# Varying a nanobody against an iron-sulfur cluster assembly accessory protein

The target was an iron-sulfur cluster assembly accessory protein from Thermodesulfobacteriota, or possibly one domain of it.

Target sequence: MLEITVSAEVVKKFKSILSEENNEDAVFRIRETKVGGGCKSHMELRVGIDEREDPDEEQEIKVDGLPFVVSNEVIDSYGEKFSVAADENGMPAVKTPGRMPDCTRPSCSLGSA

The binder was a nanobody, which started as: EVQLVESGGGLVQPGGSLTLSCAASGFTVSDNGIAWYRQAPGKKRELVAVITRRGRKFYMDSVKGRFTISRDNAKNSVYLQMNSLRAEDTAVYYCAKLSFVDLGGGDYTSDYWGQGTLVTVSS

The predicted pose of the binder on its target:
Amino acid sequence: MLEITVSAEVVKKFKSILSEENNEDAVFRIRETKVGGGCKSHMELRVGIDEREDPDEEQEIKVDGLPFVVSNEVIDSYGEKFSVAADENGMPAVKTPGRMPDCTRPSCSLGSA
Amino acid sequence: EVQLVESGGGLVQPGGSLTLSCAASGFTVSDNGIAWYRQAPGKKRELVAVITRRGRKFYMDSVKGRFTISRDNAKNSVYLQMNSLRAEDTAVYYCAKLSFVDLGGGDYTSDYWGQGTLVTVSS
């Protein structure tokens, strides 16, 4: 079962972002994102604003009234437990106890054939 | 080839208004999220406004009530109407094509960025 822990600091920021209008289509999505450039890029988990996609291919959970979505592919790769807390600059950062970013996505070392 | 070209920046007095344009090519703006970011000298790039592919609009607290994002699908363009401008709005403004709007720290990993357009608010 999907489980997401969100720090109170991040909950406050995310509620401010959505507070202007009632928006049932908007969600906070955790997904793999390419970070860095060129050969030194790698995949990591990031959180951002998105819209709901195919409900058969993603899972949704509410955390303190905030809608969060994670695709089945990400759950298969990273497990069902995620945490979101502020980093040293106060920005949301995603962690997982079973994180395997480079082992499951060798994006830089393999490249496209 | 995906390209984004910002325009409409310039020098404006406090309290004034300016309209920024983001002309897109190589993709359809109505099929994507588009965001405006800005970067003031010595500051990190920050999110300003978002329009999602379904046309939902989001604004950061610093610009709510003063800025309006809009989209013209026939011109494949996104606009940022900036009213009641203040000195702290001085920045280079960028539009970005986003698969989603990354809220994470520092490293904005947008699929594509424009070159930026400078807005200077000075009396």

The site on the target included a strand running from Arg46 to Asp50, a helix bearing Phe14 and Ile17, and polar residues such as Asn23, Asp25 and Glu51. The binder's third binding loop, CDR3, lay along that strand, while its second, CDR2, faced the polar group. Every structure and effect described here was computed by a predictive model, not measured. Each candidate was made from the running best and compared with it.

## CDR3 along the target's strands

The first candidate carried T109D. The binder's Thr109 had hydrogen-bonded to the backbone of target Lys34. With this change, the binder was predicted to bind much as before, so the starting design stayed the running best. Asp109 rested against target Gly36, and a backbone hydrogen bond between binder Asp107 and target Arg46 disappeared. The new charge found no salt-bridge partner, which may explain the lack of gain.

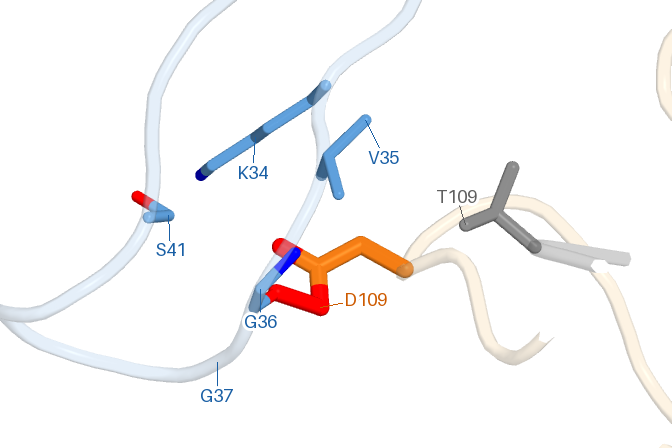
T109D near target Lys34, Val35 and Gly36, with the old binder laid onto the new pose, the old side chain gray, the new one orange and target residues blue. These views use one predicted model apiece and draw its polar contacts as dashes; the text follows the consensus of the predictions, so the two can differ.

V101T altered a binder valine that lay against target Ile49 and shared a backbone hydrogen bond with it. The change was predicted to be detrimental and was dropped. The variant could not be placed reliably on the target. Threonine has nearly valine's shape, so its hydroxyl may have been unwelcome beside a nonpolar side chain.

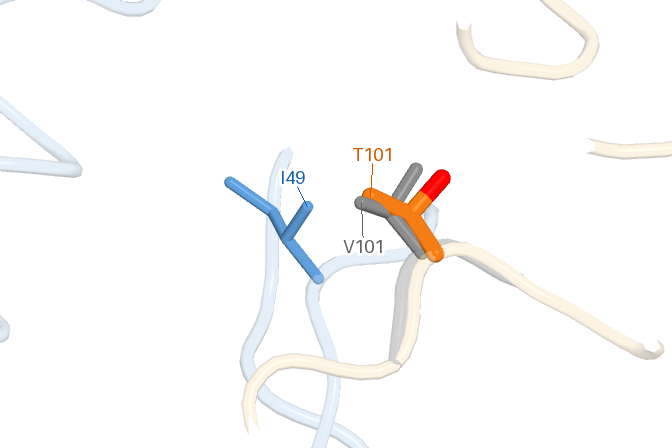
V101T beside target Ile49.

## CDR2 and the target's loops

T52N and R53N came together. Both binder residues had held target Glu51, Thr52 by a hydrogen bond and Arg53 by a salt bridge. Computed affinity decreased, and the pair was set aside. No dependable pose emerged. Losing a positive charge beside the glutamate might have contributed, but neither change could be blamed individually.

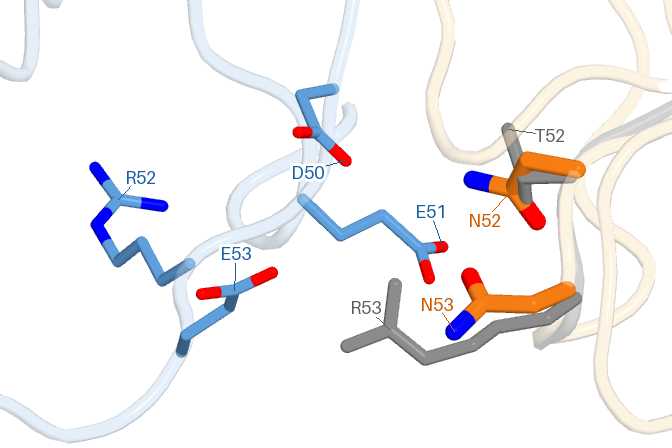
T52N and R53N near target Asp50 to Glu53, with the variant laid onto the earlier design's pose.

The next candidate combined R54K, R56I and Y108D. Binder Arg54 and Arg56 had both formed salt bridges with target Asp25, and had touched target Glu51 and Asn23, respectively. Tyr108 had only grazed target Met91. Predicted binding was enhanced, and this mutant became the running best.

Lys54 made a backbone hydrogen bond with target Glu51, Ile56 settled against target Asp25 and Ala26, and Asp108 had no lasting partner. Binder Asp107 lost its bond to target Arg46. The salt bridges to Asp25 thus seemed replaceable, perhaps by isoleucine's close packing, though the credit belonged to the three changes jointly.

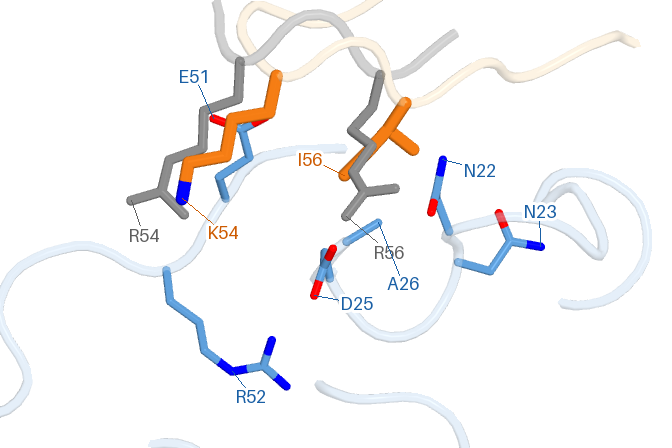
R54K and R56I among target Asn23, Asp25, Ala26 and Glu51.

F58W was paired with G104E. Binder Phe58 had nestled among target Ile17, Leu18, Ala26 and Ile49, while Gly104 had brushed target Val47, Met91 and Pro92. With these changes, the binder was expected to bind less avidly, and neither was kept. Its placement was too uncertain to read contacts from. Tryptophan may have been too bulky, or glutamate ill suited to nonpolar surroundings.

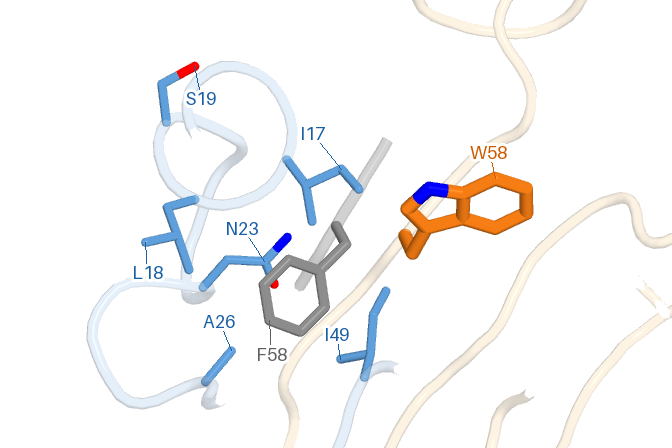
F58W near target Ile17, Leu18, Ala26 and Ile49.

T52A, F58Y and V101R altered the binder's hydrogen-bond partner for target Glu51, the same aromatic ring, and the valine paired with the backbone of target Ile49. The combination was computed to be detrimental and was discarded. It gave no trustworthy pose. A long, charged arginine in place of a compact valine was one plausible cause, but it was not tested alone.

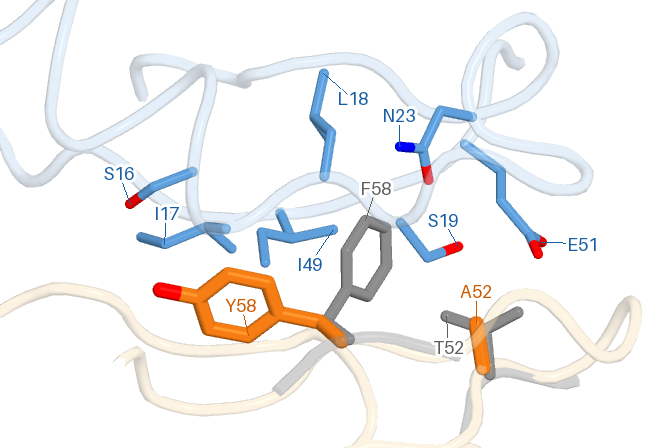
F58Y and T52A near target Ile17, Leu18, Ile49 and Glu51, with the variant laid onto the earlier design's pose.

R53S replaced the binder arginine that formed a salt bridge with target Glu51. Predicted affinity was maintained, and the running best stood. Ser53 made no persistent contact, and binder Thr52 and Lys54 lost their hydrogen bonds to Glu51. Meanwhile, Ile56 traded target Asp25 for Ile49, and binder Met60 met target Met91. The new nonpolar contacts may have offset the polar losses.

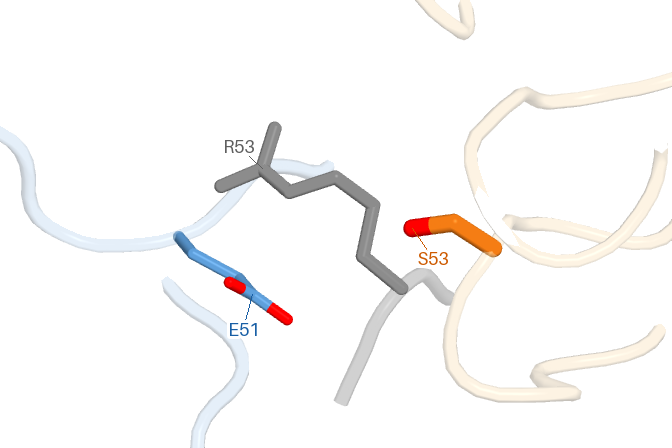
R53S beside target Glu51.

## Charged target residues facing both loops

F100W enlarged a binder ring that lay over target Arg29, Arg31, Arg46, Val47 and Gly48. Modelled binding was preserved in this mutant, which was not adopted. Trp100 covered the same residues, suggesting that this surface accepted either aromatic ring. Such rings commonly sit well against the flat ends of arginines.

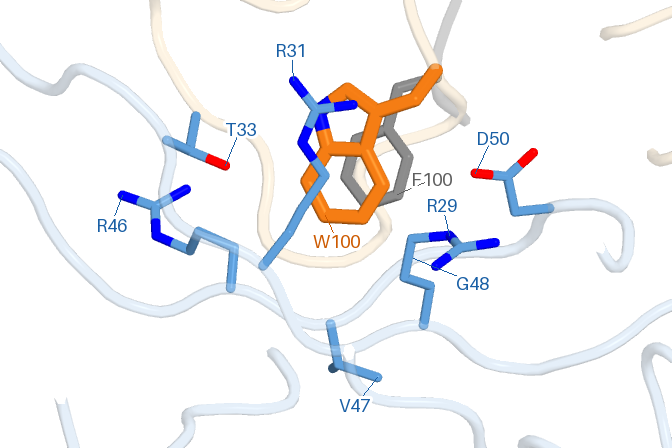
F100W with target Arg29, Arg31, Arg46, Val47 and Gly48.

D108A changed a binder aspartate that had no stable contact with the target. With alanine there, the binder was expected to bind about as before, so Asp108 stayed. Ala108 only skimmed target Thr33, Lys34, Val35 and Arg46, while CDR2 lost Lys54's bond to target Glu51 and Ile56's contact with target Asp25. Position 108 apparently contributed little in this pose.

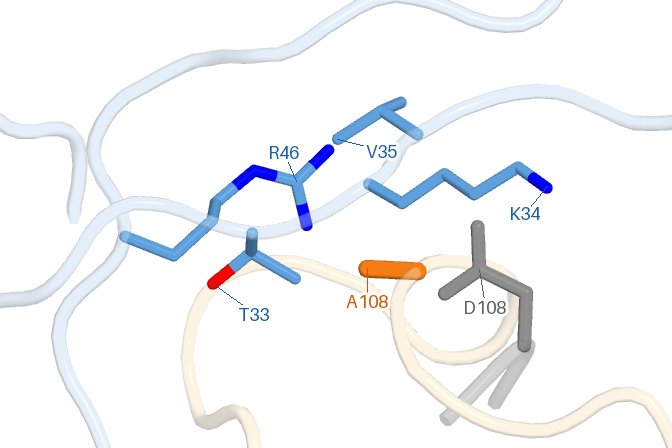
D108A near target Thr33, Lys34, Val35 and Arg46.

K54R restored the binder's original arginine where lysine had touched target Glu51 and made a backbone hydrogen bond with it. The change was predicted to be neutral, and lysine remained. Arg54 still touched Glu51 and regained the salt bridge to target Asp25. Since either basic residue served, the earlier three-part gain probably owed more to R56I or Y108D.

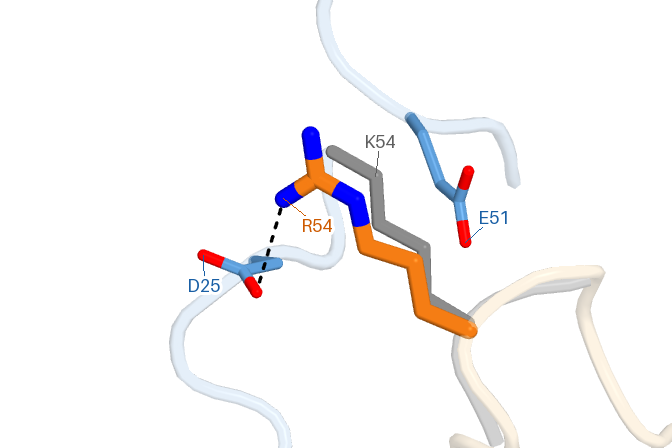
K54R with target Asp25 and Glu51.

T109D was then tried on the current running best, where binder Thr109 made only glancing contact with target Thr33. Computed affinity increased, and the change was carried forward. Asp109 formed a salt bridge with target Lys34, the likely source of the gain. The same change had been neutral when it found no such partner, so its value seemed to depend on the rest of the binder.

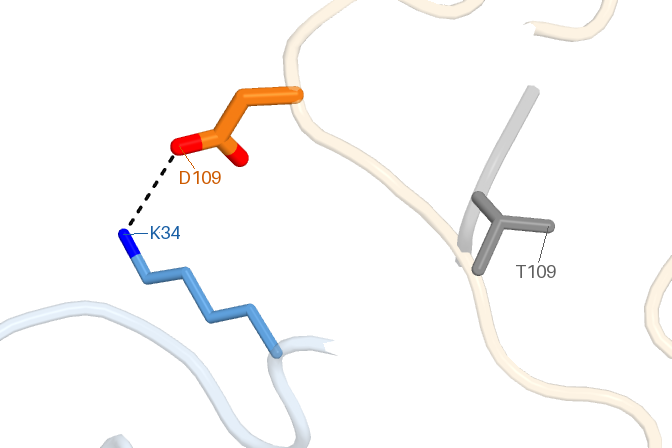
T109D beside target Lys34, with the old binder laid onto the new pose.

T52A, F58L and V101A shrank three binder side chains. Thr52 had bonded to target Glu51, Phe58 had lain among target Ile17, Leu18, Ala26 and Ile49, and Val101 had also met Ile49. Predicted binding was diminished, and the mutant was dropped. Ala52 touched Glu51 without a hydrogen bond, Leu58 reached target Ile17, Asn23 and Ile49, and Ala101 kept valine's contacts. The smaller residues probably filled the interface less well, despite added contacts elsewhere in CDR3.

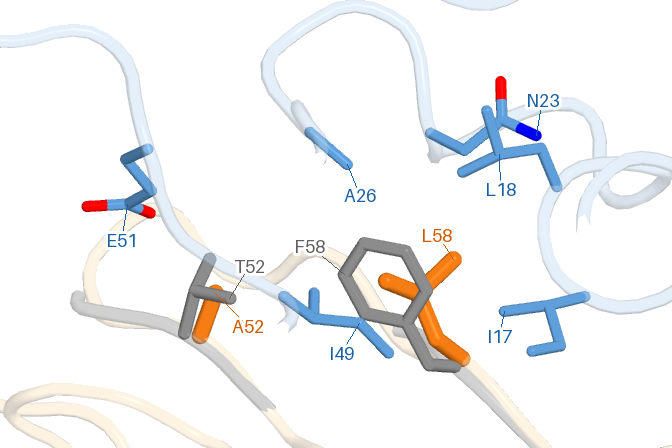
F58L and T52A near target Ile17, Asn23, Ile49 and Glu51.

F100K and D109N replaced the binder's ring over the target arginines and its salt-bridge partner for target Lys34. With both, the binder was predicted to bind less avidly, and neither was retained. Lys100 formed salt bridges with target Asp50 and Glu53 but sat near the like charge of target Arg29. Asn109 held nothing steadily, and binder Asp102 switched its salt bridge from target Arg46 to Arg31. Repulsion, lost ring packing or the broken link to Lys34 could have outweighed the new pairings.

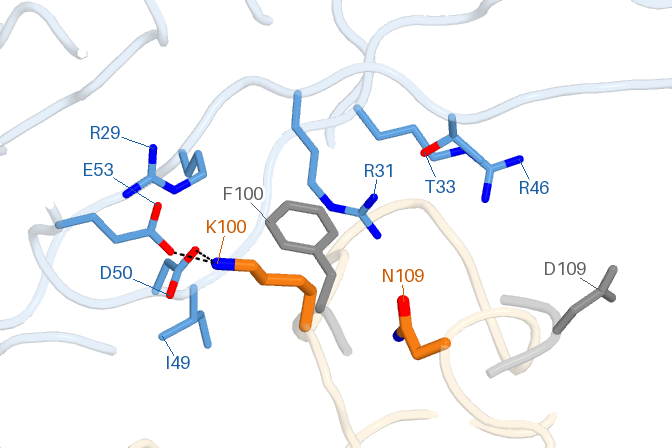
F100K and D109N with target Arg29, Arg31, Asp50 and Glu53.

## The CDR3 flank and the nonpolar center

S110V changed a binder serine with no regular target contact. It was predicted to be strongly beneficial and gave a new running best. Val110 had no regular contact either, but the pose shifted. Binder Ile56 reached target Ile49, Asp108 reached target Val35, and framework Asp61 formed a salt bridge with target Lys13. Binder Thr52 and Lys54 lost their hydrogen bonds to target Glu51.

Direct contacts at position 110 did not explain the gain. Valine favors an extended backbone, so it may have acted through the shape of CDR3.

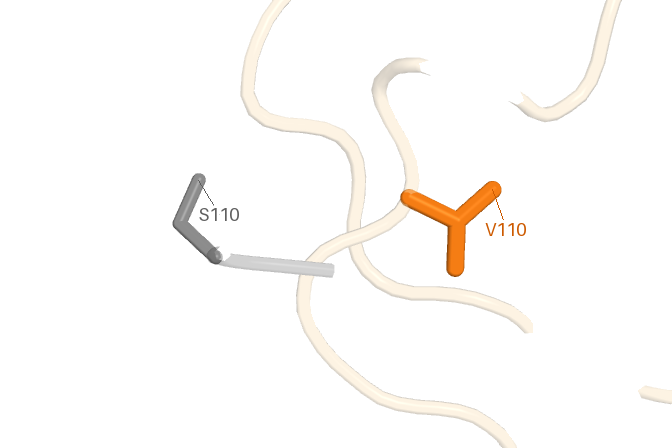
S110V, with the old binder laid onto the new pose and no target residue close enough to draw.

V101L lengthened the binder side chain resting on target Ile49. Modelled affinity fell sharply, so valine stayed. Leu101 kept the backbone hydrogen bond but no longer packed against Ile49, although binder Met60 and Phe100 gained contacts with target Met91 and Arg46, respectively. Leucine branches farther from the backbone than valine, which suggested that shape mattered here as well as nonpolar character.

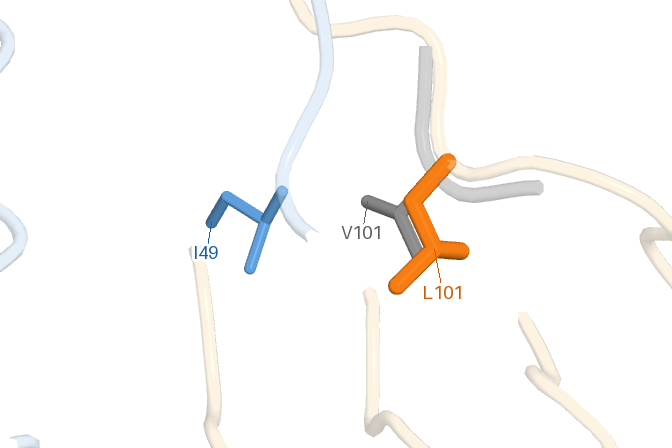
V101L beside target Ile49.

F58Y and F100W came next. Binder Phe58 now touched just Ile17 on the target, while Phe100 covered target Arg29, Arg31, Val47 and Gly48. Predicted binding was enhanced, and the double mutant became the running best.

Tyr58 spanned target Lys13, Ile17 and Met91. Trp100 exchanged target Arg29 for Arg46 and hydrogen-bonded to target Asp50, while binder Lys54 and Ile56 engaged target Asn22. Rings with a polar edge may have suited these mixed surfaces. F100W alone had been neutral before the pose shifted, so each change's share remained uncertain.

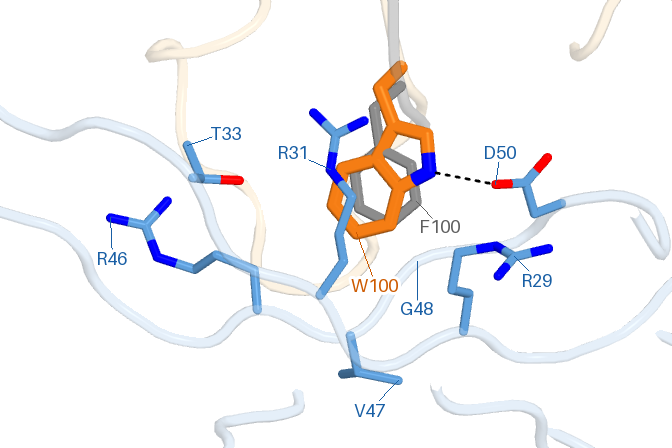
F100W with target Arg31, Arg46, Val47, Gly48 and Asp50.

V101P returned to the binder valine that both touched and hydrogen-bonded to target Ile49. With proline, the binder was expected to bind less avidly, and the change was not kept. Pro101 retained both interactions, but CDR2 lost its contacts with target Asn22 and Lys13. Proline's constrained backbone may have altered how the whole binder sat.

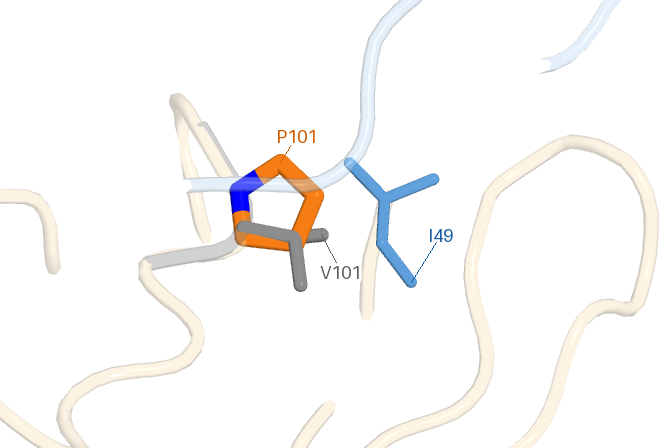
V101P beside target Ile49.

L103F was combined with G105Q. Binder Leu103 had sat among target Phe14, Ile17, Phe28, Gly48 and Ile49, with a backbone hydrogen bond to target Val47, and Gly105 had scarcely reached target Met91. Computed affinity dropped steeply, and the running best was unchanged. Phe103 kept leucine's contacts and added packing against target Val47 and Pro92, while Gln105 grazed target Arg46 and Asn89. CDR2 again lost target Asn22 and Lys13. The larger ring may have overfilled the pocket, or the loop may have needed glycine's flexibility.

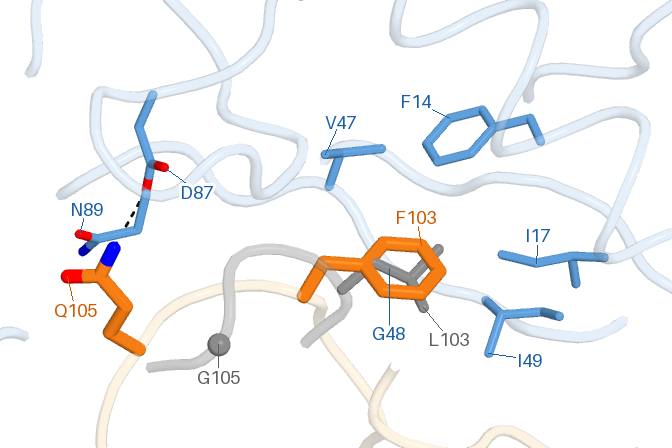
L103F and G105Q near target Phe14, Ile17, Val47, Ile49 and Asn89.

## The whole interface

The best design overall carried R54K, R56I, F58Y, F100W, Y108D, T109D and S110V. It was predicted to bind far better than the start, with a confidently modelled interface.

Its sequence: EVQLVESGGGLVQPGGSLTLSCAASGFTVSDNGIAWYRQAPGKKRELVAVITRKGIKYYMDSVKGRFTISRDNAKNSVYLQMNSLRAEDTAVYYCAKLSWVDLGGGDDDVDYWGQGTLVTVSS

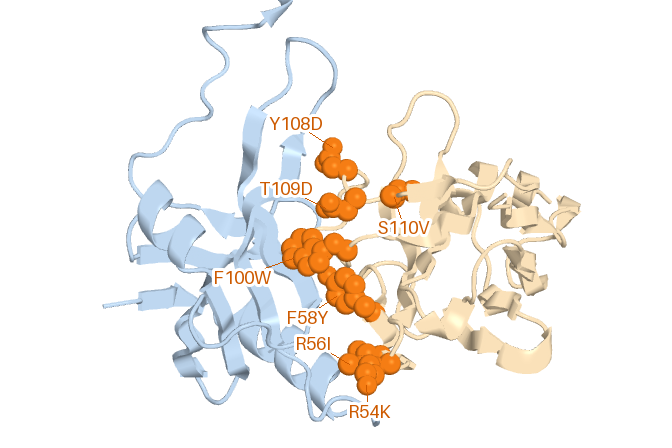
The final complex, with the target pale blue, the binder pale orange and side chains that differ from the start as orange spheres.

The predictions favored a CDR3 that paired its backbone with target Val47 and Ile49. Around that pairing, they favored an aromatic ring at binder position 100, a compact valine at 101, and Leu103 in the nonpolar pocket between the target's helix and strands. Acidic side chains suited the basic surface alongside: in the best design, binder Asp102 and Asp108 paired with target Arg46, and Asp109 with target Arg31. Valine was strongly preferred to serine at binder position 110, apparently for an indirect reason.

In CDR2, the favored design had nonpolar Ile56 and a six-membered aromatic ring at 58. Its basic residues at 53 and 54 paired with target Glu51, although both positions had tolerated a substitution. Framework Asp61 and Lys64 engaged Lys13 and Ser16 on the target's helix.

The clearest thing to avoid was replacing binder Val101, since threonine, leucine and proline each lowered predicted binding on their own. The predictions also disfavored candidates that replaced Thr52, put lysine at 100, used leucine or tryptophan at 58, or added bulk at 103 to 105, though those changes were seen only in combinations.